Editing a minibinder against a bacteriophage CI repressor

The target was the bacteriophage CI repressor protein from Leptospira.

Target sequence: MSRENYGIADIFMNSRIKKIYEDSGLTQIDFATKLGISHGSLNDLLTGRSKKPSHKTILAMRTEFNINPLWLLTGEGPMFASAEDVDRSNRLNAEFGLLHRLRPLPKLRKIITILEKIPESKLDQVEGILKTFMEK

Starting binder sequence: MKRVSEEKREELLKLMRDYIDEKDDEKKDDLFYDAVDVLIDVYKNSPLDEANRLFEKMLDVAEDGSEEFATELSEEFKKLSEANQ

Backbone model:
């Protein structure tokens, strides 16, 4: 079974999760809330009853506590992401996150295609018109 | 400096595309951790800063879950593996 090396990494990952919790200064309830998990799920991770956090929990540690994913998953490198790494990641997510949110919305995607054809000099006027539909 | 094998690059791309398409969170977790194992293998054969950048990009793909991000990961994976050698 190829998972035995993976399981060893999971054991050390629980200790690193505990360090994040201790450095946060938060209660277990508040820490679990920031991660978007239940207090019981957090306790399972901290005691080792759960061997692996979900991928969503790992993403939350990155976004809420600025945790370097290499360090969290392997123990190597610094505990916290550098400011340059965070800024680059945020720019990439901003550029592509919108496209992902639009993918299941075919009518909105069609409207975006129309907007791309509008001269830039007119976009302020278009924004004003669109805002009239956002008001109650 | 060691190069990432083409086989490992192709494996990572397949895992991330399968992750993006998967709707069951438990199966997504399995695919996520399989991709982590591939990146840990690259870590053994690559400079640490290169491995760190790839882990960051994998998390970007995992957060957004778009096929366009998977394509950008593939290009960044190749670029980082080659440019540091």
């Amino acid at each position: 079974m190829s998972r035995e090396n993976y399981g060893i990494a999971d054991i050390f990952m629980n200790s690193r999760i505990k360090k994040i919790y201790e450095d946060s200064g938060l209660t277990q309830i508040d820490f679990a809330t920031k991660l978007g998990i239940s207090h019981g799920s957090l306790n399972d991770l901290l005691t080792g009853r759960s061997k692996k956090p979900s991928h969503k929990t790992i993403l939350a540690m990155r976004t809420e506590f600025n945790i370097n994913p290499l360090w969290l998953l392997t123990g190597e490198g610094p505990m916290f992401a550098s400011a340059e790494d965070v800024d680059r990641s945020n720019r990439l997510n901003a550029e592509f996150g919108l496209l992902h949110r639009l993918r299941p919305l075919p009518k909105l995607r069609k409207i975006i295609t129309i907007l791309e054809k509008i001269p830039e000099s007119k976009l302020d006027q278009v924004e004003g018109i669109l805002k009239t539909f956002m008001e109650k | 400096m060691k190069r990432v094998s083409e086989e490992k690059r192709e494996e990572l791309l397949k895992l991330m595309r399968d992750y993006i398409d998967e709707k069951d969170d438990e199966k997504k977790d399995d695919l996520f951790y399989d991709a982590v194992d591939v990146l840990i293998d690259v870590y053994k054969n690559s400079p640490l800063d290169e491995a760190n950048r790839l882990f960051e990009k994998m998390l970007d793909v995992a957060e957004d879950g778009s096929e366009e991000f998977a394509t950008e990961l593939s290009e960044e994976f190749k670029k980082l593996s080659e440019a540091n050698q």

All structures and outcomes described here were predicted by a model, and none was measured in an experiment.

Variant 1. The binder edit p.Glu63Gln was predicted to leave binding about the same. In helix 3, glutamate had formed a salt bridge with target Arg62 and touched target Leu59. Glutamine gave up both but hydrogen-bonded to target Arg62 and Asn93, suggesting that a neutral polar group could serve here. The starting design remained the current lead.

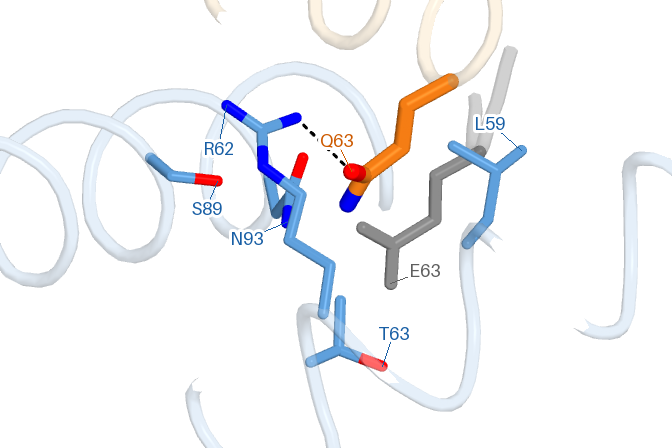
Edit p.Glu63Gln near target Leu59, Arg62 and Asn93, with the old side chain gray, the new one orange and target residues blue. In every panel, a dashed line is a polar contact in that particular model; the discussion ignores those that don't recur across predictions.

Variant 2. Together, p.Tyr19Ser, p.Asp29Ser and p.Val36Phe were predicted to weaken binding. Binder Ser19 no longer reached target His55, and binder Ser29 held that histidine's backbone but lost the hydrogen bond to its side chain. Binder Phe36 lay against target Thr74 instead of Leu73, while binder Ile40 and Phe55 left that threonine. Either the looser hold on histidine or crowding by the new ring could have been responsible.

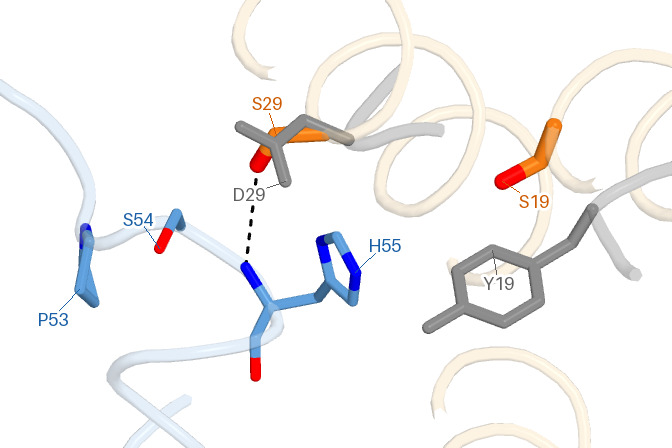
Edits p.Asp29Ser and p.Tyr19Ser beside target Pro53, Ser54 and His55.

Variant 3. A design carrying p.Phe32Thr, p.Glu56Tyr and p.Ala62Trp was predicted to bind far worse. The smaller binder Thr32 lost target Ile58. Binder Tyr56 rested against target Arg62 without the former salt bridge or backbone hydrogen bond. A new contact between binder Trp62 and target His55 apparently could not offset the lost hydrophobic packing and charge pairing.

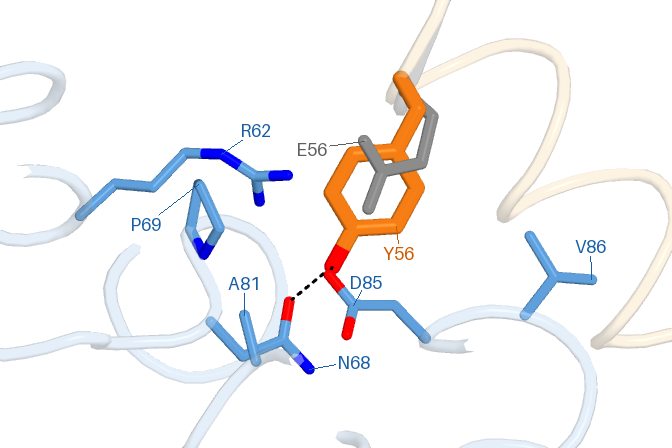
Edit p.Glu56Tyr near target Arg62, Pro69 and Asp85, with the old binder laid onto the new pose.

Variant 4. The predicted effect of p.Gly65Leu was neutral. Neither residue at this binder loop position made a lasting contact, so the added hydrophobic group seemed to find no partner.

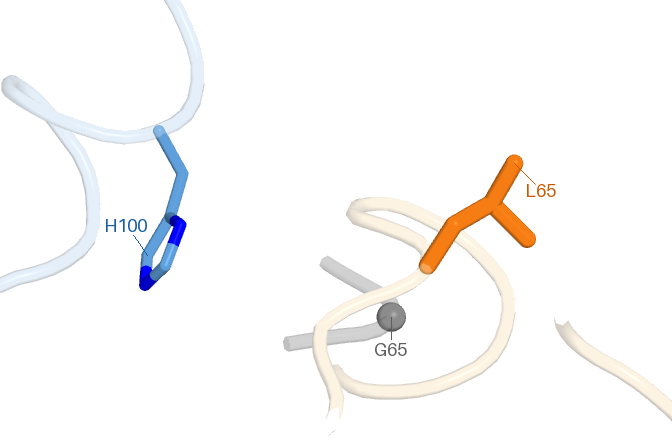
Edit p.Gly65Leu shown with target His100.

Variant 5. Combining p.Asp25Glu, p.Phe32His and p.Asn52Ile had a strongly negative predicted effect. Previously, binder Asp25 had paired with target Lys56, binder Phe32 had covered target His55 and Ile58, and binder Asn52 had hydrogen-bonded to target Asn68. The variant could not be placed reliably on the target, so its contacts were unknown. The more polar ring at binder position 32 was one possible cause.

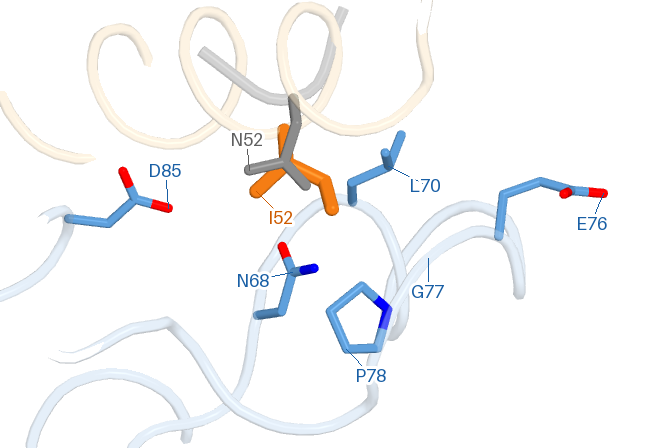
Edit p.Asn52Ile near target Asn68, Leu70 and Pro78, with the variant laid onto the earlier pose.

Variant 6. On its own, p.Asn52Met was predicted to strengthen binding. In helix 3, asparagine had hydrogen-bonded to target Asn68 and touched target Leu70, whereas methionine nestled against both and reached target Pro78. The binder shifted, bringing its Tyr43 onto target Leu70 and moving its Ile40 and Phe69 off target Thr74 and Phe96, respectively. A long, flexible, nonpolar side chain probably suited this leucine and proline patch better than an amide. This variant became the current lead.

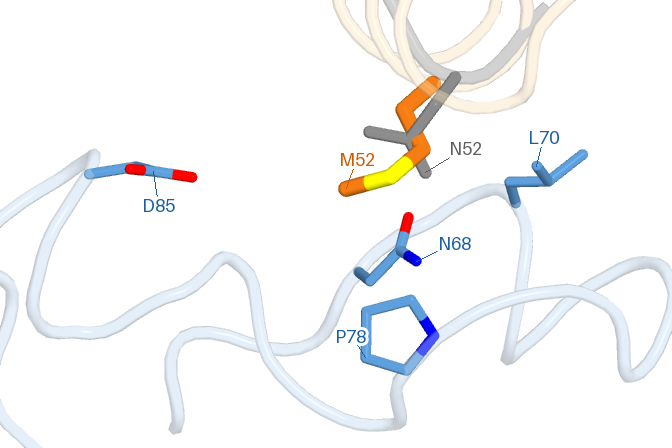
Edit p.Asn52Met among target Asn68, Leu70 and Pro78.

Variant 7. With p.Tyr19Phe, p.Val36Ala and p.Ser46Val added, the design was predicted to bind better. Binder Phe19, in helix 1, stayed against target His55 without tyrosine's hydrogen bond. Binder Ala36 only grazed target Leu73, and binder loop position 46 still had no stable contact. In a shifted pose, binder Ile40 regained target Thr74, binder Leu59 reached target Ile58, and binder Asp60 hydrogen-bonded to target Ser89. The smaller alanine may have let the helices settle, but no edit was tested alone. All three joined Met52 in the current lead.

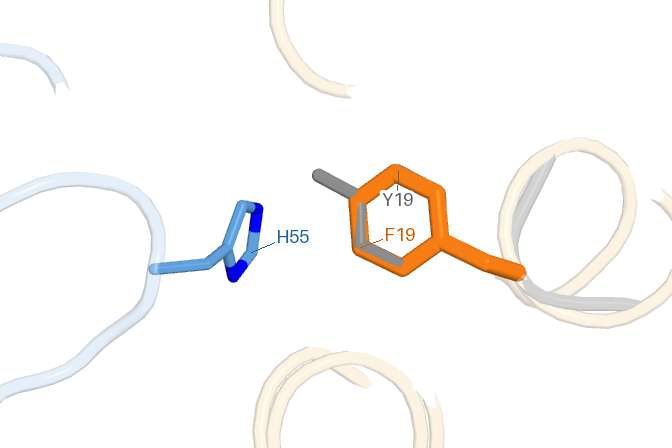
Edit p.Tyr19Phe beside target His55, with the old binder laid onto the new pose.

Variant 8. The edits p.Phe32Glu, p.Leu48Val and p.Glu72Lys were predicted to weaken binding greatly, and no dependable structure of the complex emerged. In the current lead, Phe32 lay on target His55 and Ile58, binder Leu48 touched target Gly77, and binder Glu72 had no regular partner. Placing a charge where an aromatic ring had met isoleucine was a plausible cause, though not an isolated one.

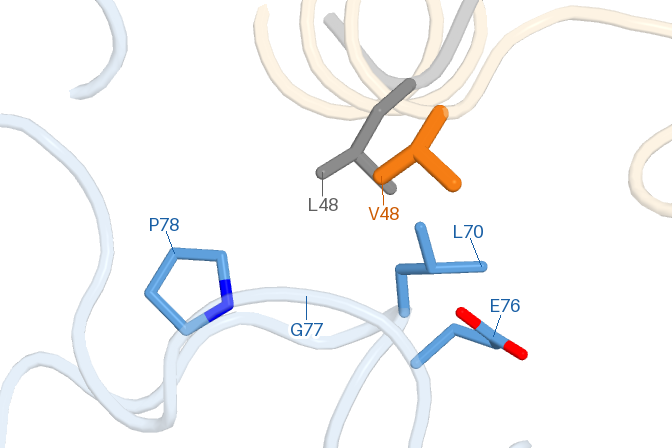
Edit p.Leu48Val near target Leu70, Gly77 and Pro78, with the variant laid onto the earlier pose.

Variant 9. For p.Asp29Tyr, p.Tyr33Met and p.Arg53Glu, the predicted effect was large and negative. Binder Asp29 and Tyr33, in helix 2, had hydrogen-bonded to the target backbone at His55 and Pro53, respectively, while binder Arg53 had made no persistent contact. The new pose was too uncertain to interpret, but bulky tyrosine and nonpolar methionine seemed unlikely to reproduce those bonds.

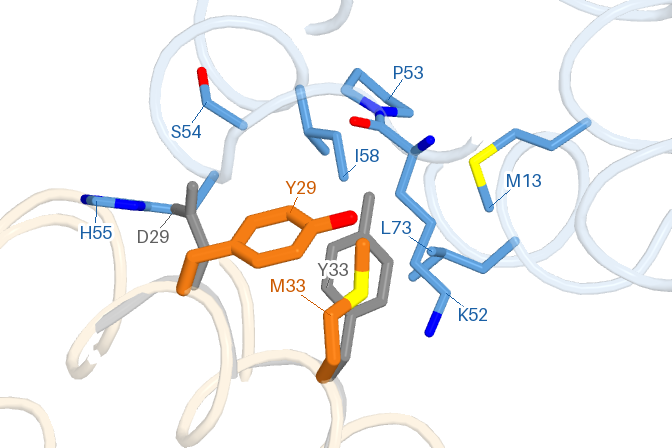
Edits p.Asp29Tyr and p.Tyr33Met near target Lys52, Pro53, His55 and Ile58, with the variant laid onto the earlier pose.

Variant 10. The variant with p.Asp29Glu, p.Lys44Gln and p.Glu68Lys was predicted to bind worse. Binder Glu29 preserved the hydrogen bonds to target His55, but the pose moved, separating binder Asp25, Lys28 and Tyr33 from target Lys56, His55 and Ile58, respectively. Binder Gln44 also lost target Glu4, while binder position 68 stayed unengaged. Glutamate's extra methylene may have displaced its neighbours even though the charge was conserved.

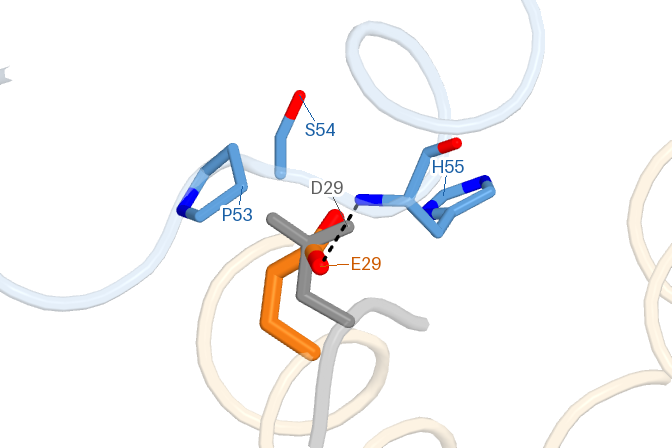
Edit p.Asp29Glu beside target Pro53, Ser54 and His55.

Variant 11. Predicted binding was essentially unchanged by p.Lys2Gly. This position at the start of binder helix 1 had no stable target contact before or after.

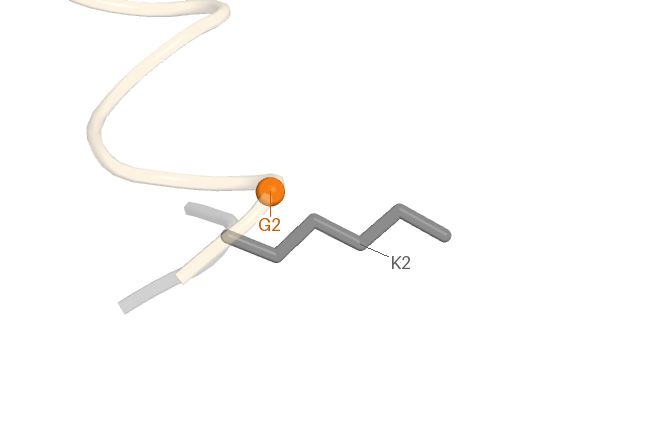
Edit p.Lys2Gly, with no target residue close enough to draw.

Variant 12. The single edit p.Leu48Phe was predicted to weaken binding sharply. In helix 3, leucine had touched target Gly77, and the ring also reached target Leu70 and Pro78. However, binder Met52 lost target Pro78, and binder Tyr43 and Phe55 lost target Thr74. The larger side chain appeared to gain its contacts at its neighbours' expense.

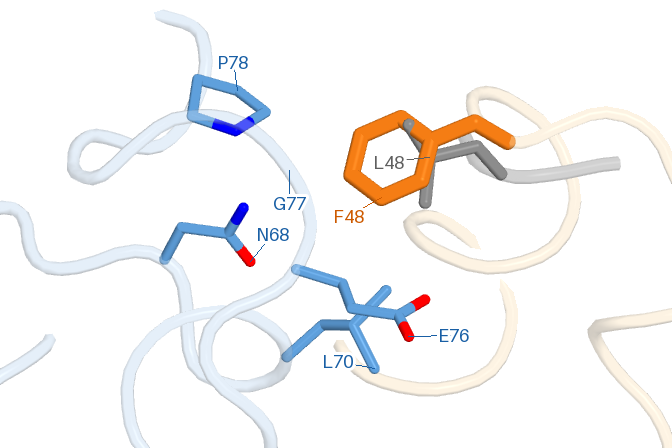
Edit p.Leu48Phe among target Leu70, Gly77 and Pro78.

Variant 13. With p.Glu68Gln, the design was predicted to bind about as well as the current lead. Neither side chain at this helix 4 position engaged the target, which probably explained why the charge mattered little.

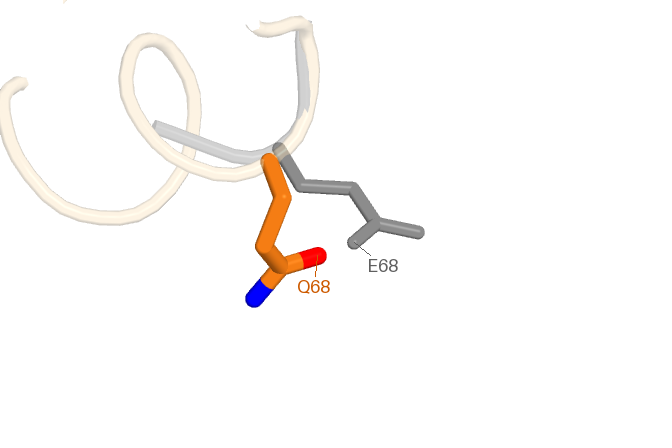
Edit p.Glu68Gln, with the old binder laid onto the new pose and no target residue close enough to draw.

Variant 14. After p.Leu59Ile, p.Asp60Glu and p.Ala62Lys, the design was predicted to bind much worse. Binder Ile59 no longer reached target Ile58, and binder Lys62 found no partner. Binder Glu60 lost aspartate's salt bridge to target Arg62 and its hydrogen bonds to target Ser89 and Asn93. Binder Tyr43 and Phe55 also left target Thr74. Side-chain length and branching seemed to matter along helix 3, although the edits' effects could not be separated.

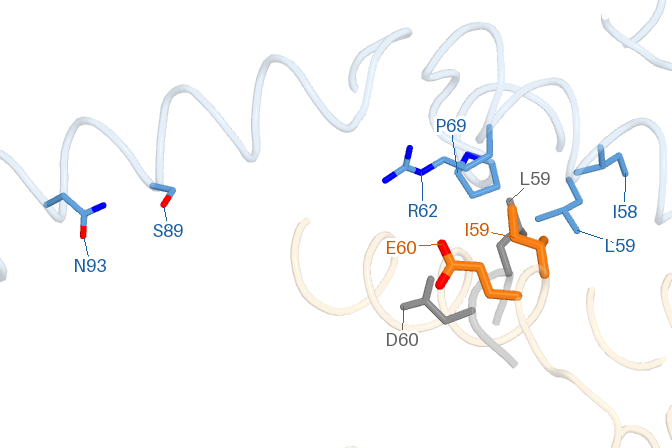
Edits p.Leu59Ile and p.Asp60Glu near target Ile58, Arg62, Ser89 and Asn93.

Variant 15. The edit p.Ile40Leu made no appreciable difference to predicted binding. Leucine took over isoleucine's contact from helix 2 to target Thr74, suggesting that either aliphatic shape fitted. The accompanying loss of the hydrogen bond between binder Asp60 and target Ser89 was tolerated. The current lead kept Ile40.

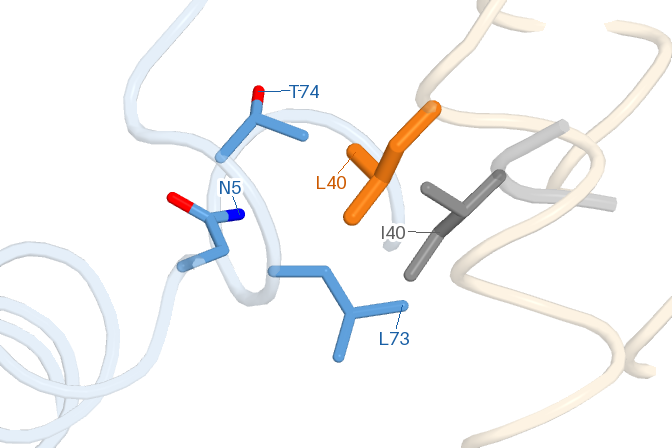
Edit p.Ile40Leu beside target Leu73 and Thr74.

Variant 16. For p.Leu59Phe, the predicted effect was neutral. The ring retained leucine's contacts with target Ile58, Leu59, Arg62 and Pro69 and added target Leu73. Other contacts formed elsewhere, while binder Met52 lost target Asn68. The site appeared to have room for a ring, but the extra packing brought no predicted gain, and the edit was not kept.

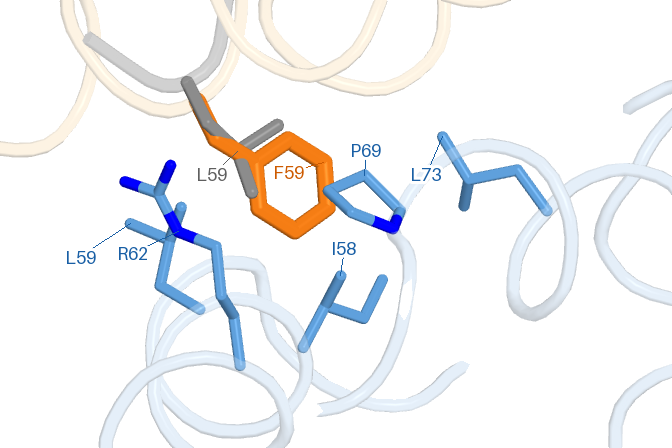
Edit p.Leu59Phe among target Ile58, Leu59, Arg62, Pro69 and Leu73.

Variant 17. Jointly, p.Lys28Gln, p.Glu63Ile and p.Ser66Ala were predicted to weaken binding greatly. Binder Gln28 still touched target His55, and binder Ala66 only brushed target Phe96 and His100. Binder Ile63 lost the salt bridge to target Arg62, binder Glu56 lost its backbone hydrogen bond to that arginine, and binder Phe55 left target Thr74. Since glutamine had earlier been tolerated at binder position 63, losing polarity may have mattered more than losing charge.

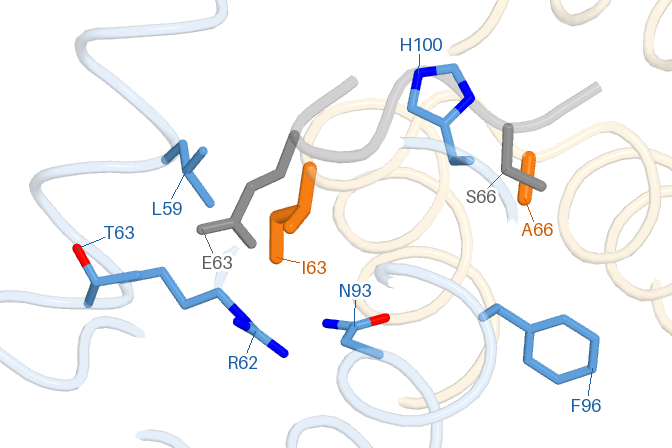
Edits p.Glu63Ile and p.Ser66Ala near target Arg62, Asn93, Phe96 and His100.

Variant 18. The predicted effect of p.Ala51Lys, p.Ala62Arg and p.Glu63Pro was strongly negative. Where the alanines had made only glancing contact, binder Lys51 formed a salt bridge with target Glu76 and binder Arg62 met target Phe96. Binder Pro63, however, lost target Leu59 and Arg62, and in the altered pose binder Tyr43 left target Leu70, Thr74 and Glu76. Proline lacks a backbone amide hydrogen and may have distorted helix 3.

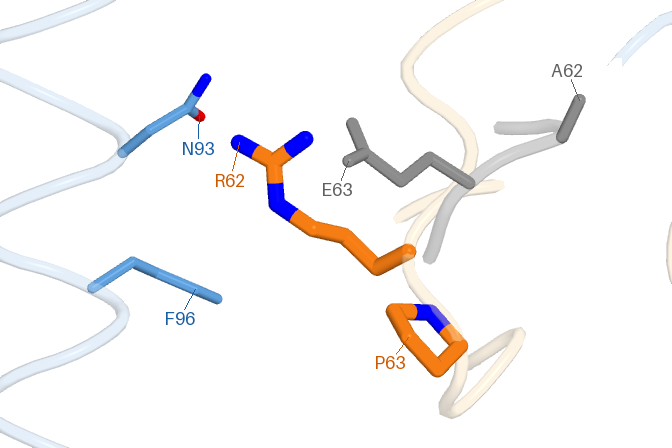
Edits p.Glu63Pro and p.Ala62Arg near target Asn93 and Phe96, with the old binder laid onto the new pose.

The best design overall was variant 7, carrying p.Tyr19Phe, p.Val36Ala, p.Ser46Val and p.Asn52Met. It was predicted to bind far better than the starting design, and its interface was modelled with confidence.

Final binder sequence: MKRVSEEKREELLKLMRDFIDEKDDEKKDDLFYDAADVLIDVYKNVPLDEAMRLFEKMLDVAEDGSEEFATELSEEFKKLSEANQ

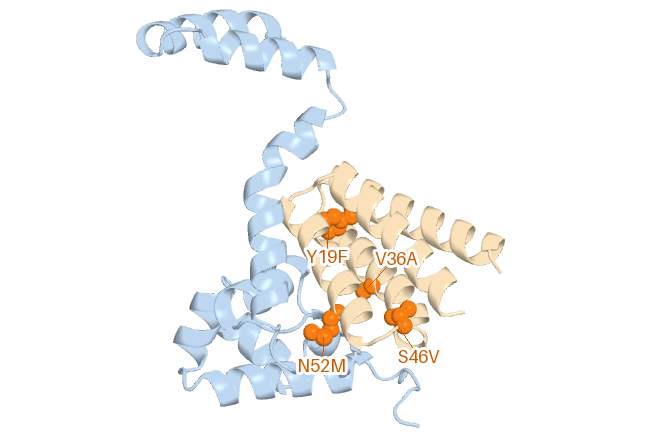
The final complex, with the target pale blue, the binder pale orange and side chains that differ from the start as orange spheres.

Around target His55 and Ile58, the predictions favored aromatic rings at binder positions 19, 32 and 33, with a short, hydrogen-bonding aspartate at 29. Across target Leu70, Thr74, Gly77 and Pro78, they favored close-fitting, largely hydrophobic packing from binder Tyr43, Leu48, Met52 and Phe55, with isoleucine or leucine at 40 and possibly a small residue at 36. Around target Arg62, they favored binder Glu56 and Asp60, glutamate or glutamine at 63, and leucine or phenylalanine at 59.

The predictions disfavored phenylalanine at binder position 48, and every variant seen to lose the contact between binder Phe55 and target Thr74 fared worse. On the weaker evidence of combined edits, they also favored avoiding polar or charged residues at binder position 32, replacements for binder Asp29, and isoleucine or proline at binder position 63.